# Nanobody edits against the OXR1 GRAM domain

The target is the GRAM domain of human oxidation resistance protein 1 (OXR1).

Target sequence: EAFTEKFLKINCKYITSGKGTVSGVLLVTPNNIMFDPHKNDPLVQENGCEEYGIMCPMEEVMSAAMYK

Starting nanobody, numbered sequentially along the chain: EVQLVESGGGLVQPGGSLTLSCAASGFTSSPNIMAWYRQAPGKKRELVAGIFGNGGKHYMDSVKGRFTISRDNAKNSVYLQMNSLRAEDTAVYYCAAIVYDDDSAYAYWGQGTLVTVSS

Backbone model:
């Protein structure tokens, strides 16, 4: 039997510094956050998935807020 | 039943290399993310490297240029090539697989494989 943990998953957009937004999935775990960009997003297809994927240790997160 | 089996750990001298392997079985589809974490005695578990289903890779800063993560989706396997090993890389390394479900994600963990870097 595998040990499992459940985490929050949020559909959201990553705001890039100059090319608009990339749709994807935000994961919030106790140790880190991760952003998994949708492969079909136009920016991902243009620039590749490595440009927009994020894995960030929780200790490096400066702030969090939710906007609708 | 889901299983993650790590292998490839061992004792190695500083500057040496090891390749860790993780075979995942029991998943109905390929996990959305596969990753390697490590935990040294007295420290918390930390993300070392991760790979998304789309092939995107991430590395913690201290291992960039030295470690390479790769994934074989046909075998549901993930690998960590570790080069230029240092004493601070000594830890138990854990394979993790993350699967999405509706509004949640689930992480499955292996039992770990010990890497000791010592002269």
């Amino acid at each position: 039997e595998a040990f499992t943990e459940k985490f929050l998953k949020i559909n959201c957009k990553y705001i890039t510094s100059g090319k608009g937004t990339v749709s994807g999935v935000l994961l919030v775990t106790p140790n880190n956050i991760m952003f998994d960009p949708h492969k079909n997003d136009p920016l991902v297809q243009e620039n590749g998935c490595e440009e927009y994927g994020i894995m960030c240790p929780m200790e490096e997160v400066m702030s969090a807020a939710m906007y609708k | 039943e889901v299983q993650l089996v790590e292998s490839g750990g061992g004792l190695v001298q500083p500057g040496g290399s090891l390749t860790l392997s993780c075979a995942a079985s029991g998943f109905t589809s390929s996990p959305n993310i596969m990753a390697w974490y490590r935990q040294a005695p007295g420290k918390k578990r930390e993300l070392v490297a991760g790979i998304f289903g789309n092939g995107g890779k991430h590395y913690m800063d201290s291992v960039k240029g030295r470690f390479t993560i790769s994934r074989d989706n046909a075998k549901n396997s993930v690998y960590l090539q570790m080069n230029s090993l240092r004493a601070e890389d000594t830890a138990v390394y854990y394979c993790a697989a993350i699967v999405y479900d509706d509004d949640s994600a689930y992480a499955y963990w292996g039992q770990g494989t010990l890497v000791t870097v010592s002269s």

All structures and outcomes here are computed rather than measured, so real binding may differ.

## Trial 1: N54->G

Binder N54, in CDR2, rests against target C49. With N54->G, the predicted interaction is undisturbed. Glycine only grazes target K39 and C49, suggesting that the asparagine contributes little. The starting design remains the parent, the best design so far on which each edit is made.

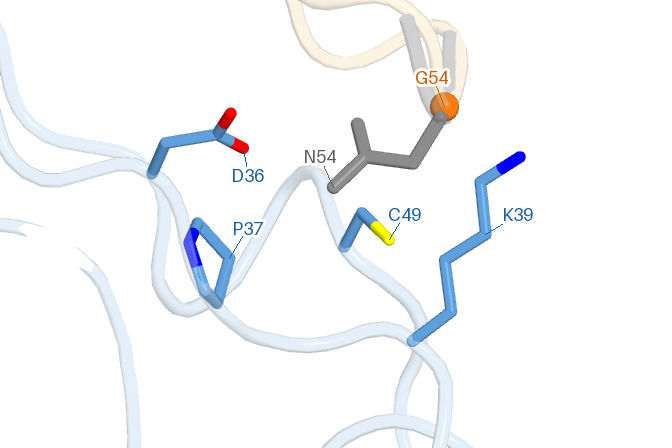
N54->G beside target D36, P37, K39 and C49, with the old side chain gray, the new residue orange and target residues blue. In every panel, a dashed line is a polar contact in that particular model; the discussion ignores those that don't recur across predictions.

## Trial 2: S104->D

Binder S104, in CDR3, lies against target K6. The modelled complex bearing S104->D is likely no tighter or looser than with the parent. Aspartate adds a salt bridge to that lysine, perhaps offset by the cost of shedding water. Serine stays.

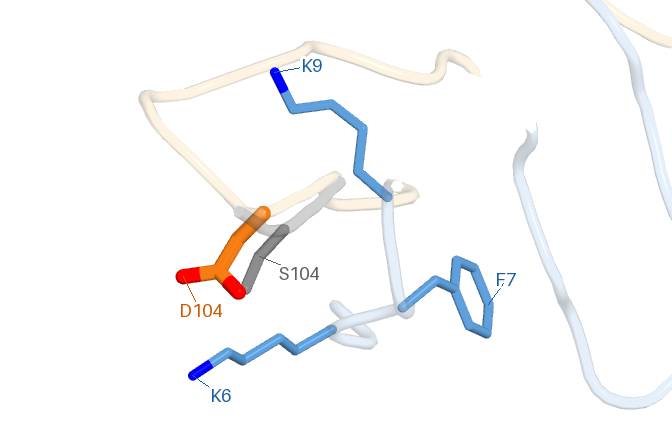
S104->D with target K6, F7 and K9.

## Trial 3: H58->Y

Binder H58, in CDR2, touches target M55 and hydrogen-bonds to its backbone. Carrying H58->Y, the binder forms an interaction whose predicted strength about matches the parent's. Tyrosine contacts target M55 and P57 but gives up the hydrogen bond, and binder W109 loses its hold on target F3. Gains and losses may cancel, and the edit is dropped.

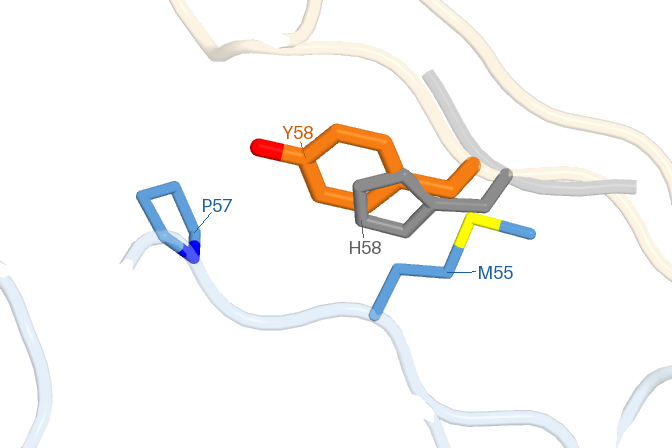
H58->Y with target M55 and P57.

## Trial 4: Y106->I

Binder Y106, in CDR3, leans on target K6. The Y106->I variant is predicted to be a better binder than the parent, and replaces it. Isoleucine touches target T4 instead. Its neighbors in CDR3 pair with a target strand through their backbones, so a plausible reason is that a beta-branched residue favors the extended shape this pairing needs.

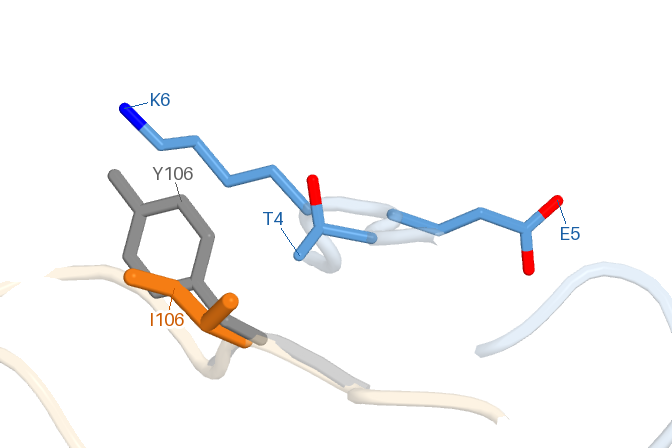
Y106->I with target T4, E5 and K6.

## Trial 5: S104->W

In the new parent, binder S104 still meets target K6. S104->W is computed to be an affinity-neutral change. Tryptophan spreads across target K6, F7 and L8, while binder L47 loses contact with target M34. Extra surface here seems to add little, and the edit is not kept.

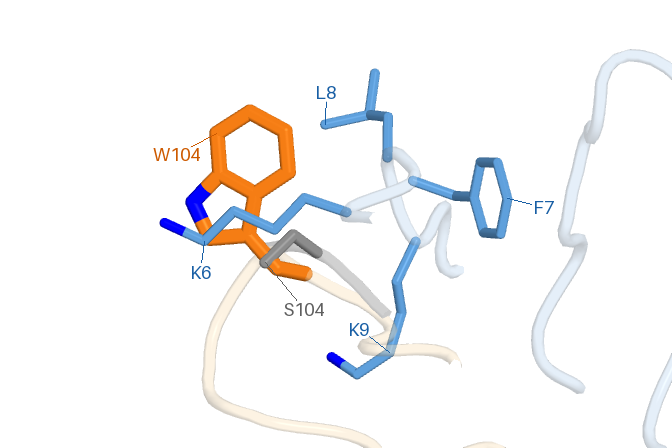
S104->W with target K6, F7, L8 and K9.

## Trial 6: D103->Q

Binder D103, in CDR3, only brushes target K9 in this parent. In the prediction, D103->Q seems not to matter for binding. Glutamine makes equally scant contact, which probably explains why the charge is dispensable. The parent is unchanged.

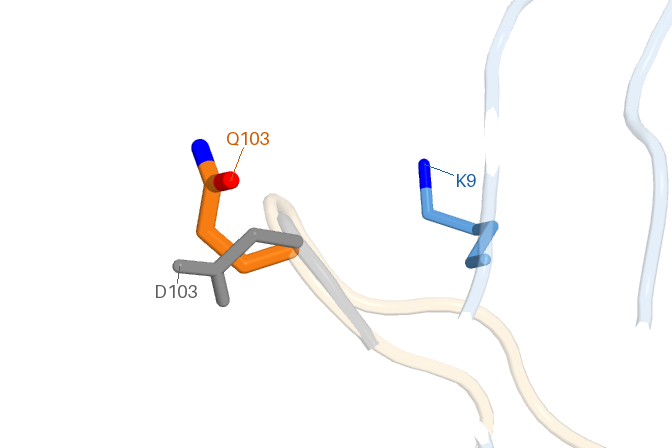
D103->Q with target K9.

## Trial 7: H58->K

Binder H58 sits against target M55. Due to H58->K, the predicted interaction is slightly reinforced, and this variant becomes the parent. Lysine hydrogen-bonds to the backbone of target E50 and G53 and lies along G53 and M55. Nearby, binder M60 gains contact with target M55 and P57. A long side chain ending in an amine suits backbone carbonyls, which may account for the small gain.

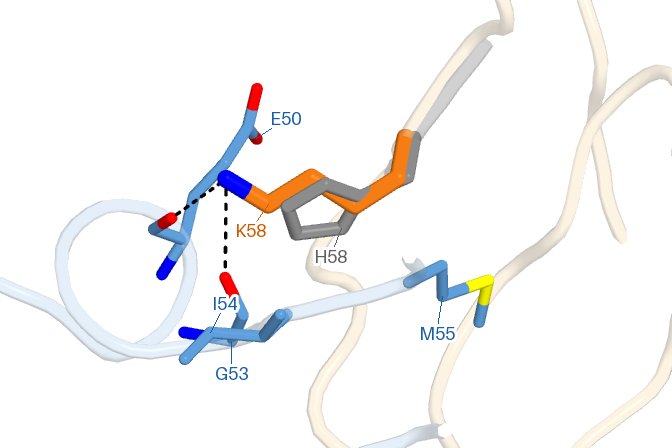
H58->K with target E50, G53, I54 and M55.

## Trial 8: K58->I

Binder K58 bonds to the backbone of target E50 and G53 and touches M55. The modelled complex bearing K58->I is likely about as tight as with the parent. Isoleucine keeps only the contact with target M55, so lysine's hydrogen bonds appear to be worth little. Lysine stays.

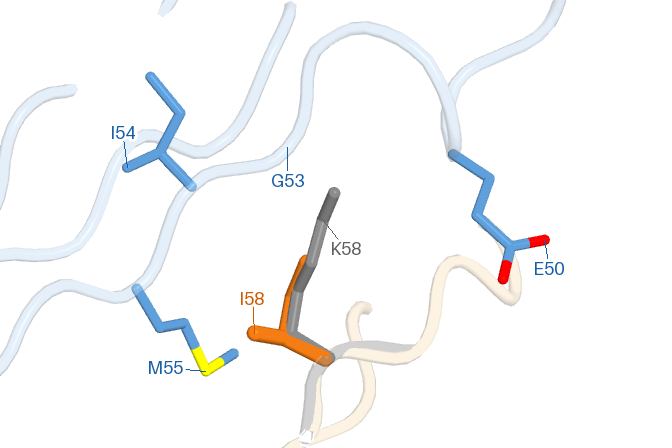
K58->I with target E50, G53, I54 and M55.

## Trial 9: I98->M

Binder I98, in CDR3, makes a nonpolar contact with target M34. Carrying I98->M, the binder is expected to hold the target about as strongly as the parent does. Methionine reaches target F7 as well as M34, but its flexibility and the loss of other CDR3 contacts may offset that. Isoleucine is retained.

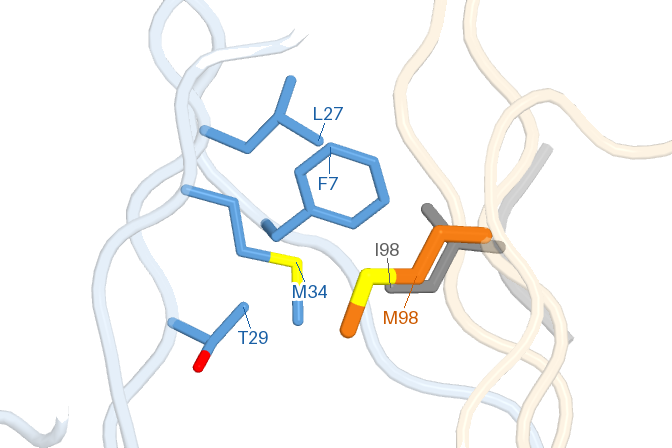
I98->M with target F7, L27, T29 and M34.

## Trial 10: S104->Y

Binder S104 adjoins target K6. The S104->Y variant is predicted to be about as good a binder as the parent. Tyrosine keeps the contact and adds a hydrogen bond to the lysine, a bond that water could probably supply equally well. The edit is set aside.

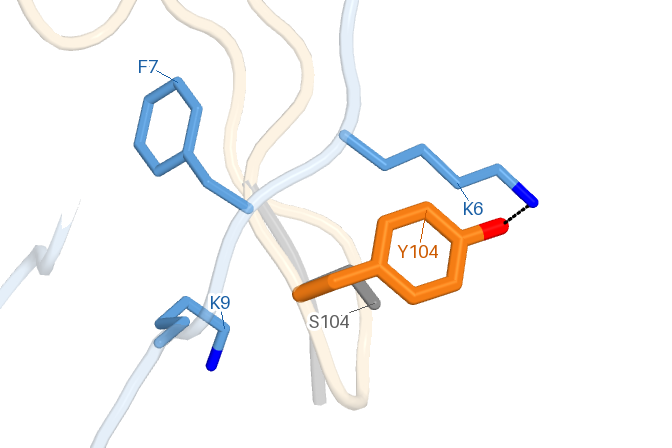
S104->Y with target K6, F7 and K9.

## Trial 11: Y108->G

Binder Y108, in CDR3, covers target A2 and T4. Y108->G is computed to be an affinity-reducing change and is discarded. Glycine hardly reaches target F3 and T4, and binder V2 loses its backbone pairing with target A2. Removing the ring likely costs useful packing, and glycine may also loosen the paired stretch of CDR3.

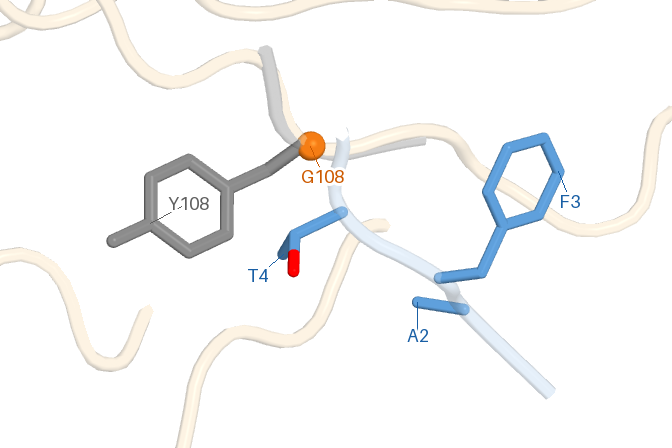
Y108->G with target A2, F3 and T4.

## Trial 12: K58->S

Binder K58 runs past target M55 to the backbone of E50 and G53. As modelled, K58->S seems to make no difference to binding. Serine loses the hydrogen bonds but still touches target M55, suggesting that even a small residue suffices. The parent keeps lysine.

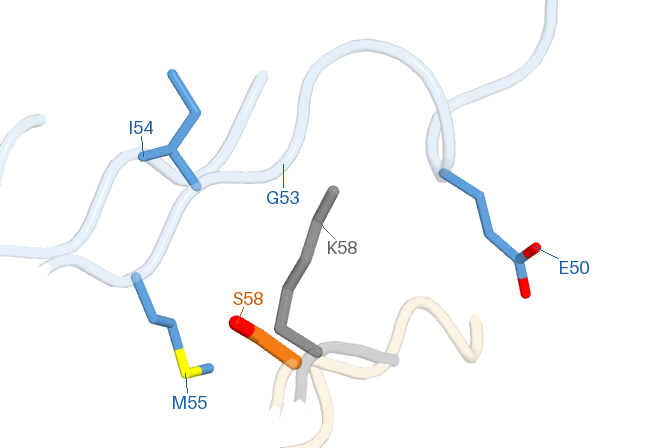
K58->S with target E50, G53, I54 and M55.

## Trial 13: A107->Y

Binder A107, in CDR3, pairs backbone to backbone with target E5 and touches F7. Due to A107->Y, the predicted interaction is reinforced, and the edit joins the parent. Tyrosine preserves both contacts and extends to target T29, probably covering a part of the sheet that alanine cannot reach. Elsewhere, binder D103 pairs with the backbone of target K9, while binder I106 leaves target T4.

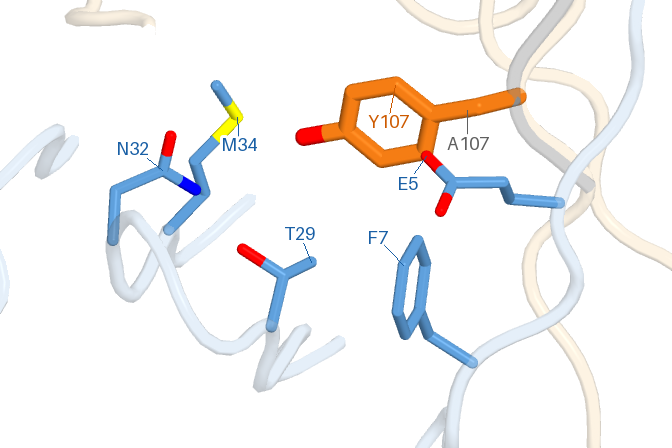
A107->Y with target E5, F7, T29, N32 and M34.

## Trial 14: S104->Q

Binder S104 remains against target K6. The modelled complex bearing S104->Q is likely no different in strength from the parent's. Glutamine touches the same lysine and finds no further partner, consistent with a tolerant position. Serine stays.

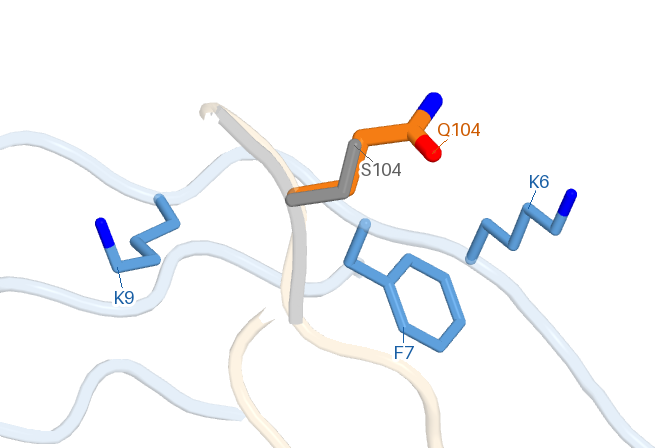
S104->Q with target K6, F7 and K9.

## Trial 15: Y107->D

Binder Y107 pairs with the backbone of target E5 and lies over F7 and T29. Carrying Y107->D, the binder forms an interaction predicted to be far weaker than the parent's, so tyrosine stays. Aspartate retains the backbone pairing and touches target F7, but loses T29 and brings its negative charge close to E5. Repulsion and the cost of placing a carboxylate against a nonpolar surface are the likely causes.

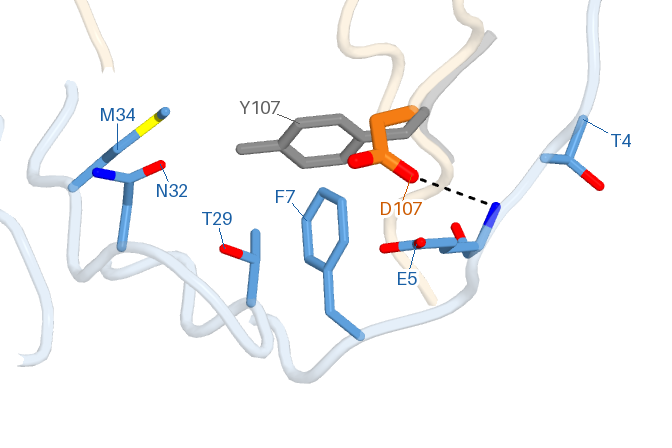
Y107->D with target T4, E5, F7, T29, N32 and M34.

## Trial 16: K58->H

This edit restores the starting residue in place of binder K58, which contacts target E50, G53 and M55. The K58->H variant is expected to be about as good a binder as the parent. Histidine hydrogen-bonds to the backbone of target M55 instead of E50 and G53. Lysine is kept, though its earlier advantage seems marginal or dependent on context.

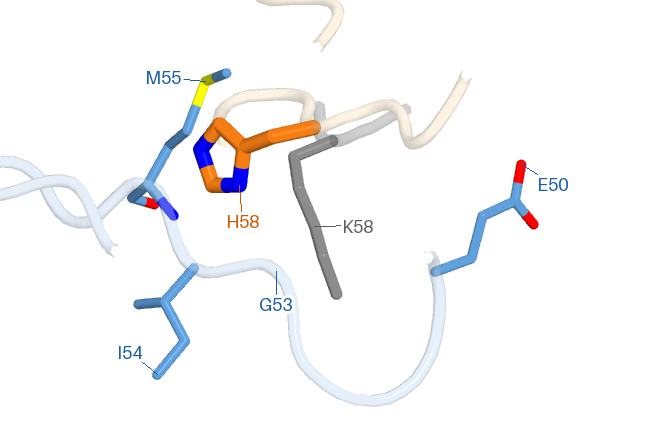
K58->H with target E50, G53, I54 and M55.

## Trial 17: S104->W

Binder S104 touches target K6, now in a parent that also carries K58 and Y107. S104->W is again an affinity-neutral change in the prediction. Tryptophan spans target K6, F7 and L8 as before, and the contacts do not explain why this brings no gain. The edit is not kept.

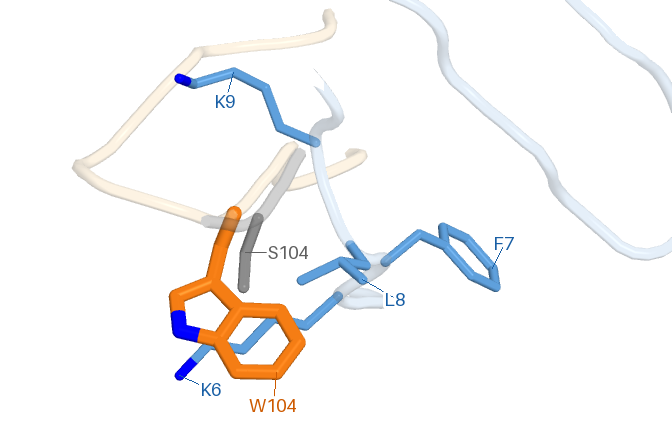
S104->W with target K6, F7, L8 and K9.

## Final design: H58->K + Y106->I + A107->Y

The best design carries these three edits and is predicted to bind far better than the starting nanobody, with moderate confidence in the modelled interface.

Final sequence: EVQLVESGGGLVQPGGSLTLSCAASGFTSSPNIMAWYRQAPGKKRELVAGIFGNGGKKYMDSVKGRFTISRDNAKNSVYLQMNSLRAEDTAVYYCAAIVYDDDSAIYYWGQGTLVTVSS

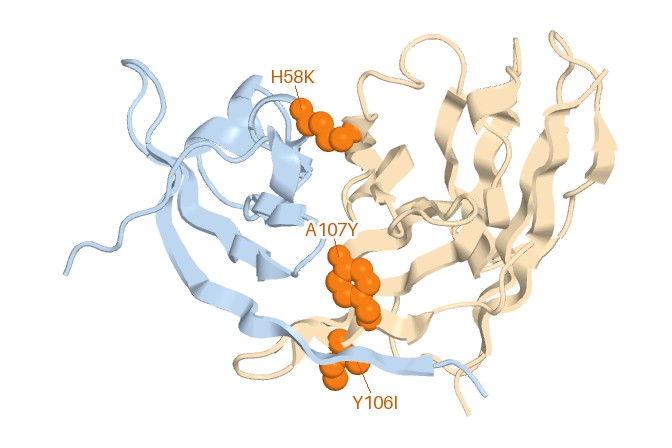
The whole final complex, with the target pale blue, the binder pale orange and the side chains from H58->K + Y106->I + A107->Y as orange spheres.

## What this target wants from a binder

The predictions favor an extended segment that pairs with a target strand: binder D103, A105, Y107 and W109 make backbone hydrogen bonds with target K9, F7, E5 and F3, respectively. Among the binder positions edited, 106 to 108 matter most. Isoleucine is preferred to tyrosine at 106, possibly for its strand-forming tendency. Position 107 favors a large, uncharged aromatic residue over target F7 and T29, and 108 favors keeping its ring against target A2 and T4.

Around this segment, binder I33, L47 and I98 meet target M34, binder L47, F52 and M60 meet target M55, and binder Y100 contacts target K9, V25, L27 and D36. Of these largely nonpolar binder residues only I98 is varied, so their importance is inferred from the modelled structure.

Binder position 58 accepts varied side chains that all touch target M55, with at most a slight preference for lysine. The edits at 54, 98, 103 and 104 leave predicted binding about the same, even when they add contacts. The predictions argue against stripping the side chain from binder position 108 and, most strongly, against an aspartate at 107, next to target E5.